Biochemist: The target is a bacterial protein of the SMI1 / KNR4 family (SUKH-1).

Target sequence: MNTFEKIKSGIPKTVSIPAGLEKLCHWTDTHGYPISGCFELSADDGETITSWMGFDKVSDRFGVFGNGPDGSLYAFWINDNADQKIVHLGSEGEELYILAEDFTDFLRLLAIGYDEIGFSDMDMTLEEWNDILDVEKDYGANPEFREWVISEFEVSIPERGHEIADMNDRSFAEWIENQLEKYTSAAD

Starting minibinder: MFFRSYKEIVEEIFKSEFLRELYNKAKEIVDKNPGNLSEEDKEKLRELLEELENYLKDTYGFTPSQIMYFFILLQRELPDFKELLKEIYKELD

Backbone model:
């Protein structure tokens, strides 16, 4: 089973699968890792969202397609208005972000080359962020992947992640907080 | 969740005998002829880096991205290892 078929099998039917995800999976099967930074494609094993949330009441609102090295998740999320977005779920319950409004913009964000999107400062350019990391070797950037995103999707890559991800939008984090309060209360 | 977190595993490896011995072996090779390593010694350095990557993969099941992030964390948390990696990369280039 190829990468796309594994991921697709773990995404509930309530979630729309954009063509860009299939293209990314095929690109990765051809080129291998790394894609960009520490991002990996991964599938929900049937228990991934349930384990993260501590309950299964909202599992059909999420379509997992990736993870960071610490187990943080990248997923499609359907909000209360039926809009589908791309979100980050931090492995310890924090770093709850809307990363992009659609998958093409997620690919643009990914192509910037931050080492770990969920733990980087999106107000910084890659160069500024790499100066903060202060490590030998640039582990984040992948020019081949970046050029593929530009040509395949006919887009440009911004210098800063905040041009794509609204760092001040807490609506996903607040939605998560509300679900936790709603479904972990025993005394209603 | 009954598994150790990635960061807990990384901290365990940072304190391990394996990493300390690997550091010492690589350091001895680098210090032998700084800036003028033989091709044999350069190959030994490549083998040590591969040994570390295989250890992470085989013992802990690390994926390629987890190995990459381990090297980032290694340099951020262990300054002596950062300086050693700097010399290794310089010699292998």
């Amino acid at each position: 089973m190829n990468t796309f078929e594994k991921i697709k099998s773990g995404i509930p039917k309530t979630v729309s699968i954009p063509a860009g995800l299939e293209k990314l999976c095929h690109w990765t099967d051809t080129h291998g890792y790394p894609i960009s930074g520490c991002f990996e494609l991964s599938a929900d094993d049937g228990e991934t969202i349930t384990s993260w949330m501590g309950f299964d009441k909202v599992s059909d609102r999420f379509g997992v397609f990736g993870n960071g090295p610490d187990g943080s998740l990248y997923a499609f999320w359907i909000n209360d208005n039926a809009d589908q977005k791309i979100v980050h779920l931090g492995s310890e319950g924090e770093e709850l972000y809307i990363l992009a409004e659609d998958f093409t913009d997620f690919l643009r964000l990914l192509a910037i080359g931050y080492d770990e999107i969920g733990f980087s400062d999106m107000d910084m350019t890659l160069e500024e962020w790499n100066d903060i990391l202060d490590v030998e070797k640039d582990y984040g950037a992948n020019p081949e992947f970046r050029e593929w995103v530009i040509s395949e999707f006919e887009v440009s890559i911004p210098e800063r992640g905040h041009e794509i991800a609204d760092m001040n939008d807490r609506s996903f984090a607040e939605w998560i907080e509300n679900q936790l309060e709603k479904y972990t209360s025993a005394a209603d | 969740m009954f598994f150790r977190s990635y960061k807990e595993i990384v901290e365990e490896i940072f304190k391990s005998e394996f990493l300390r011995e690997l550091y010492n072996k690589a350091k001895e090779i680098v210090d032998k002829n700084p800036g003028n390593l033989s091709e044999e010694d350069k190959e030994k350095l490549r083998e040590l880096l591969e040994e570390l990557e295989n250890y992470l993969k085989d013992t802990y099941g690390f994926t390629p991205s987890q190995i990459m992030y381990f090297f980032i964390l290694l340099q951020r948390e262990l300054p002596d290892f950062k300086e050693l990696l700097k010399e290794i990369y310089k010699e292998l280039d």

Structural biologist: All the structures and binding effects we discuss are computed predictions, not measurements.

Biochemist: What do Q75E in the binder's helix 4 and Y89D in helix 5 do?

Structural biologist: The pair is predicted to be harmless, without improving binding, so the parent stays. Like the similarly shaped glutamine, E75 hydrogen-bonds to the target's Y139 and E136 backbone. D89 gives up the tyrosine's contacts with target E136 and Y139 and only grazes K137, which suggests that ring is dispensable here.

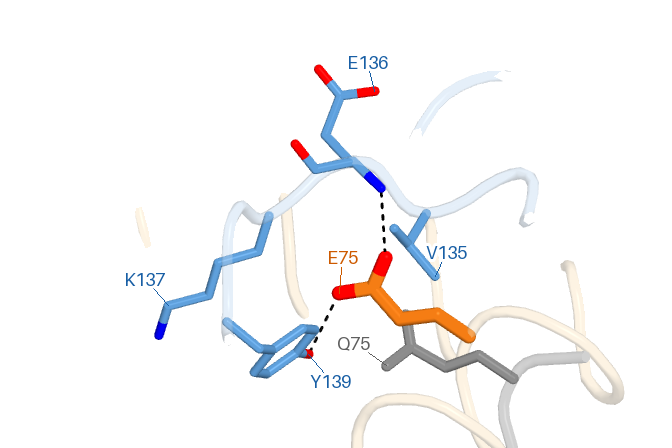
Q75E beside target V135, E136, K137 and Y139, with the old side chain gray, the new one orange and target residues blue. In every panel, a dashed line is a polar contact in that particular model; only those that persist from model to model count as bonds in the text.

Biochemist: And M68D, in helix 4?

Structural biologist: It is predicted to strengthen binding and becomes the parent. Methionine lies against the target's P34, C38 and Y139. Aspartate keeps Y139, leaves the other two, and rests against target Y33 with a hydrogen bond. A carboxylate is a good partner for a tyrosine hydroxyl, which may explain the gain.

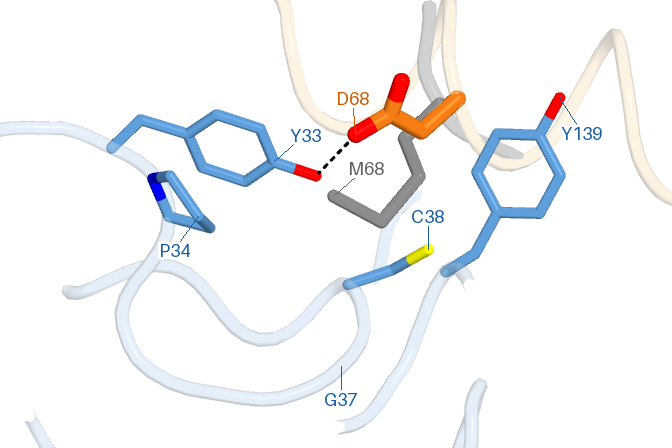
M68D with target Y33, P34, C38 and Y139.

Biochemist: How about D68I, with K82Y in helix 5?

Structural biologist: That candidate ranks far lower, with no reliable binding arrangement. Isoleucine cannot make the aspartate's hydrogen bond to target Y33, and tyrosine cannot replace the lysine's salt bridge to target D134. Either loss could matter.

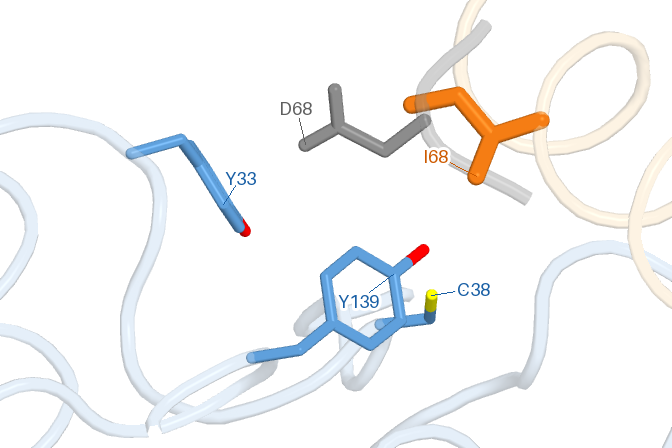
D68I with target Y33, C38 and Y139.

Biochemist: What about P64F and R76L, both in helix 4?

Structural biologist: Together they are predicted to weaken binding. F64 touches target Y33 as proline does, and L76 keeps target L133 while adding V135. However, the binder's D68 loses its hold on Y33, hydrogen bond included, perhaps because the bulky new ring disturbs that corner.

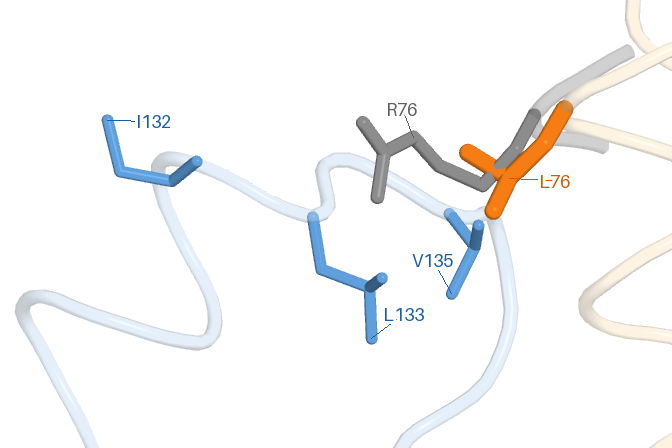
R76L with target I132, L133 and V135.

Biochemist: What happens with Q66T and D68F in the same helix?

Structural biologist: The candidate underperforms badly in silico. The binder shifts: T66 meets target F119 instead of P69, and F68 sits against target W129, I132 and L133 instead of Y33 and Y139. The new hydrophobic contacts apparently fail to compensate for the lost hydrogen bonds.

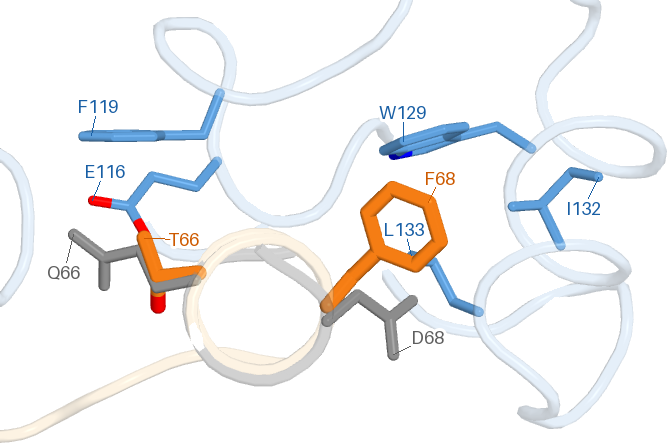
D68F and Q66T near target F119, W129, I132 and L133, with the old binder laid onto the new pose.

Biochemist: And Q66S, with K86E in helix 5?

Structural biologist: These are predicted to impair binding severely, and the binder's placement becomes uncertain. Serine may be too short for the glutamine's hydrogen bond to the backbone of target P69. K86 lies against target E136, so a glutamate there could be repelled.

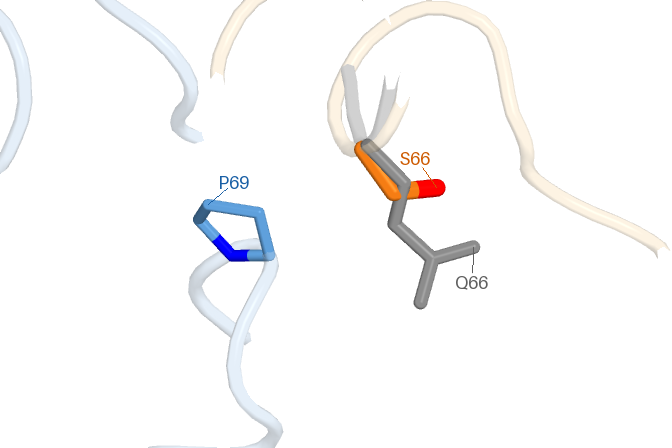
Q66S near target P69, with the variant laid onto the parent's pose.

Biochemist: How does R76N with K82I fare?

Structural biologist: It ranks much lower, with no dependable model of the complex. The parent's R76 touches target L133, while K82 forms a salt bridge and a hydrogen bond with target D134. Both substitutions remove positive charge beside an acidic loop, a plausible cause.

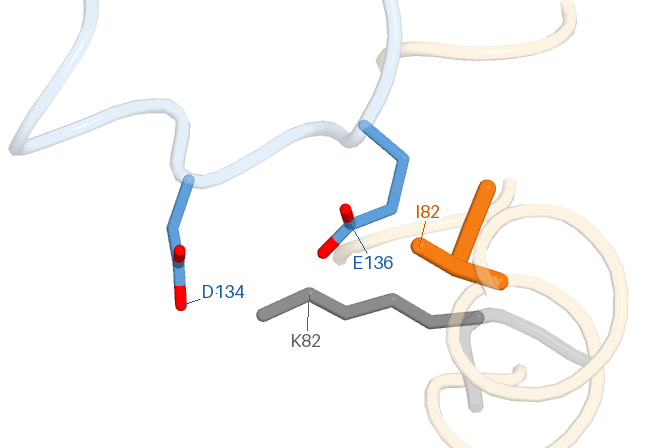
K82I near target D134 and E136, with the variant laid onto the parent's pose.

Biochemist: What about S5I, in the loop before helix 1?

Structural biologist: Predicted binding is essentially unchanged, and the parent is retained. Neither side chain makes steady contact with the target. The binder's F3 and R4 do reach target S91 and E92, without evident benefit.

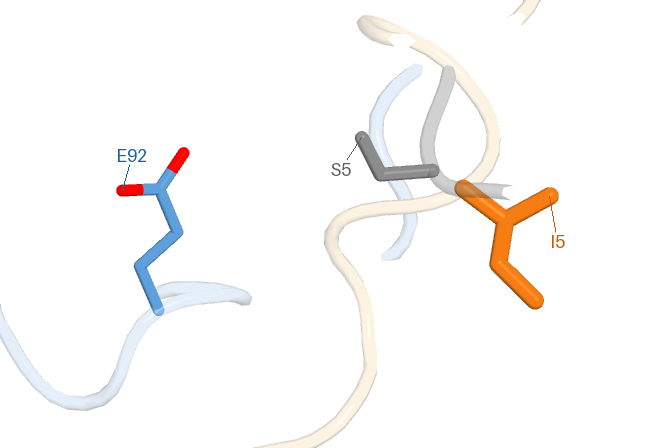
S5I near target E92.

Biochemist: And D68W with Y89R?

Structural biologist: The combination is predicted to be very harmful, leaving no trustworthy docking. Tryptophan removes the carboxylate that bonds to target Y33 and may be too large for that spot. Arginine replaces a ring resting on target E136. Since position 89 tolerates aspartate in an earlier candidate, I suspect D68W more.

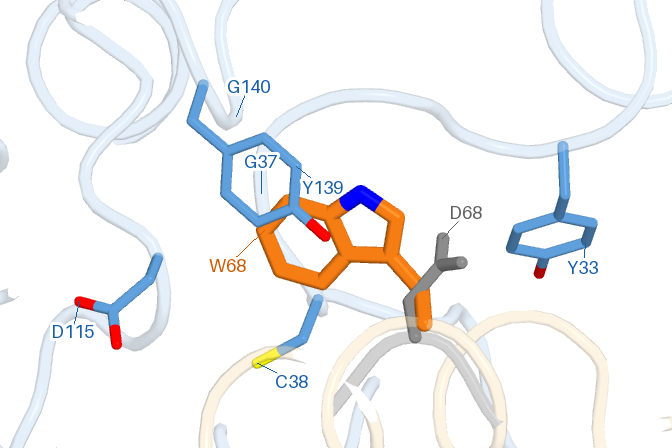
D68W with target Y33, C38, D115 and Y139.

Biochemist: What do S5L and D68V do together?

Structural biologist: They rank far below the parent. Position 5 still has no steady target contact. V68 touches target C38 and Y139 but loses Y33, as does the binder's S65. With S5I neutral, losing the aspartate is the likelier cause.

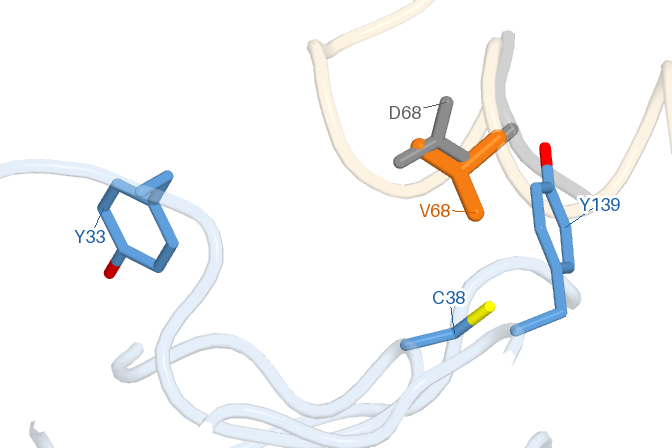
D68V with target Y33, C38 and Y139.

Biochemist: How about Y6L in helix 1 and S65F in helix 4?

Structural biologist: Binding is predicted to weaken sharply, and no clear binding mode emerges. The parent's Y6 leans on target D70, while S65 nestles against target Y33 and hydrogen-bonds to E40 and the C38 backbone. Phenylalanine probably crowds that space, though the lost tyrosine may contribute.

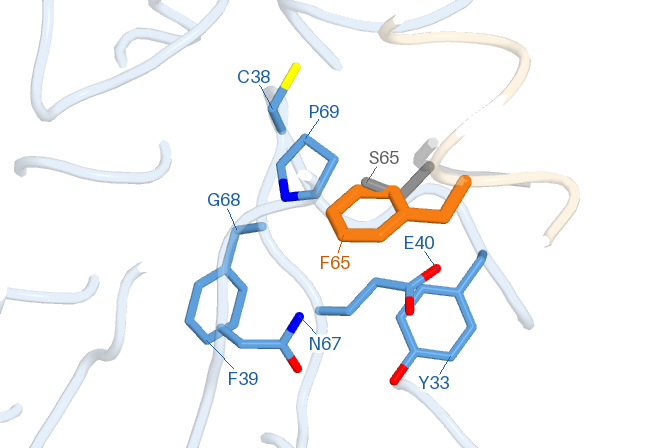
S65F among target Y33, C38, E40 and P69.

Biochemist: And Y69L with R76E, both in helix 4?

Structural biologist: This candidate falls far behind in silico, with no convincing bound position. Leucine replaces a ring lying against the target's C38, P69 and E116, and may cover that surface poorly. Glutamate replaces the arginine at target L133, adding negative charge near an acidic loop.

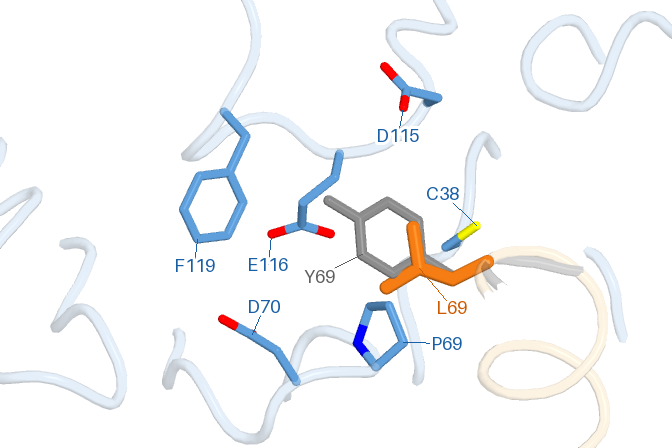
Y69L near target C38, P69 and E116, with the variant laid onto the parent's pose.

Biochemist: What about K7Y in helix 1 and L85F in helix 5?

Structural biologist: The pair is predicted to improve binding and is carried forward. Neither original residue touches the target steadily. Y7 now lies against target D70 and hydrogen-bonds to it, while F85 just brushes target E136. The tyrosine offers the clearer explanation, but neither substitution appears alone.

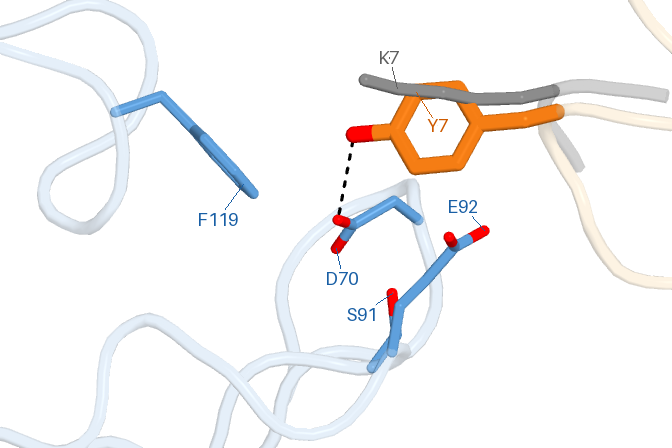
K7Y with target D70, S91, E92 and F119.

Biochemist: And T63S, in the loop before helix 4, with Q75R?

Structural biologist: That ranks lower than the new parent. Serine preserves the hydrogen bond to target E40. Arginine still touches target V135 but drops the glutamine's hydrogen bond to the E136 backbone, and the binder's D68 and F71 lose target Y139. Arginine may fit poorly despite the acidic surroundings.

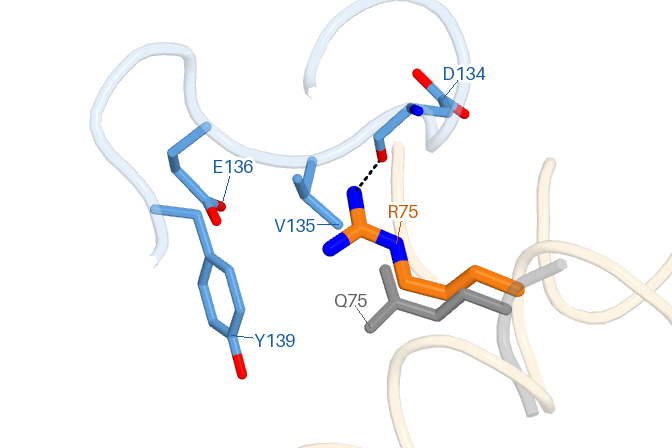
Q75R with target D134, V135, E136 and Y139.

Biochemist: What do S65G and Y69F do in helix 4?

Structural biologist: They outperform the parent in silico and are kept. Glycine gives up the serine's contacts with target Y33 and C38 but hydrogen-bonds to target E40 through its backbone. F69 keeps target C38 and P69 and trades E116 for F119, which the binder's I72 also reaches. Removing both hydroxyls may allow a snugger hydrophobic fit, even though the binder's Q66 loses its hydrogen bond.

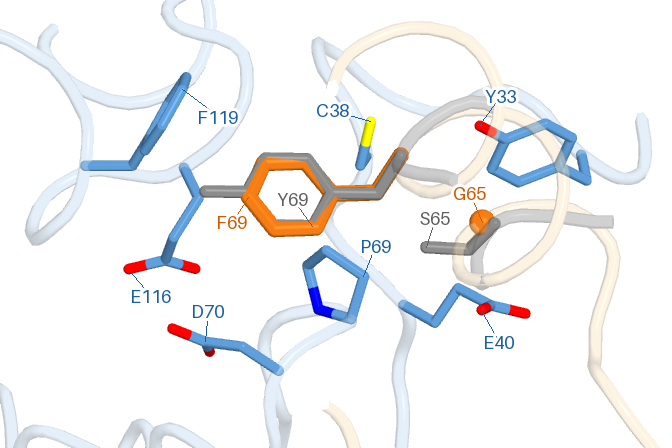
Y69F and S65G with target C38, E40, P69, E116 and F119.

Biochemist: Which design is best overall?

Structural biologist: That last candidate, combining K7Y, S65G, M68D, Y69F and L85F. It ranks far above the starting design.

Final sequence: MFFRSYYEIVEEIFKSEFLRELYNKAKEIVDKNPGNLSEEDKEKLRELLEELENYLKDTYGFTPGQIDFFFILLQRELPDFKELFKEIYKELD

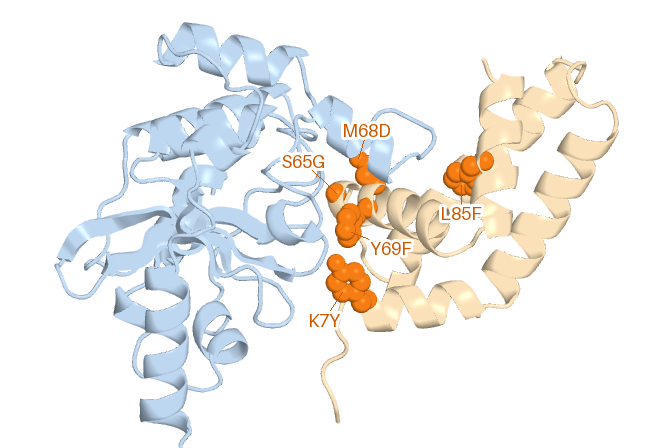
The final complex, with the target pale blue, the binder pale orange and side chains that differ from the start as orange spheres.

Biochemist: So what does this target want from a binder?

Structural biologist: The predictions favor an interface carried by helix 4: aspartate at 68 bonding to target Y33, a tiny residue at 65 beside target E40, and phenylalanine at 69 with I72 and L73 against target F119. Around that core, they favor a hydroxyl at 63 for target E40, tyrosines at 6 and 7 by target D70, glutamine or glutamate at 75 for the target's E136 backbone, and lysines at 82 and 86 facing target D134 and E136.

They disfavor hydrophobic replacements for D68, bulky rings at 64 or 65, shorter residues at 66, leucine at 69, arginine at 75 and removing positive charge at 76, 82 or 86. Those warnings all come from paired substitutions, so the blame on any single one remains an inference.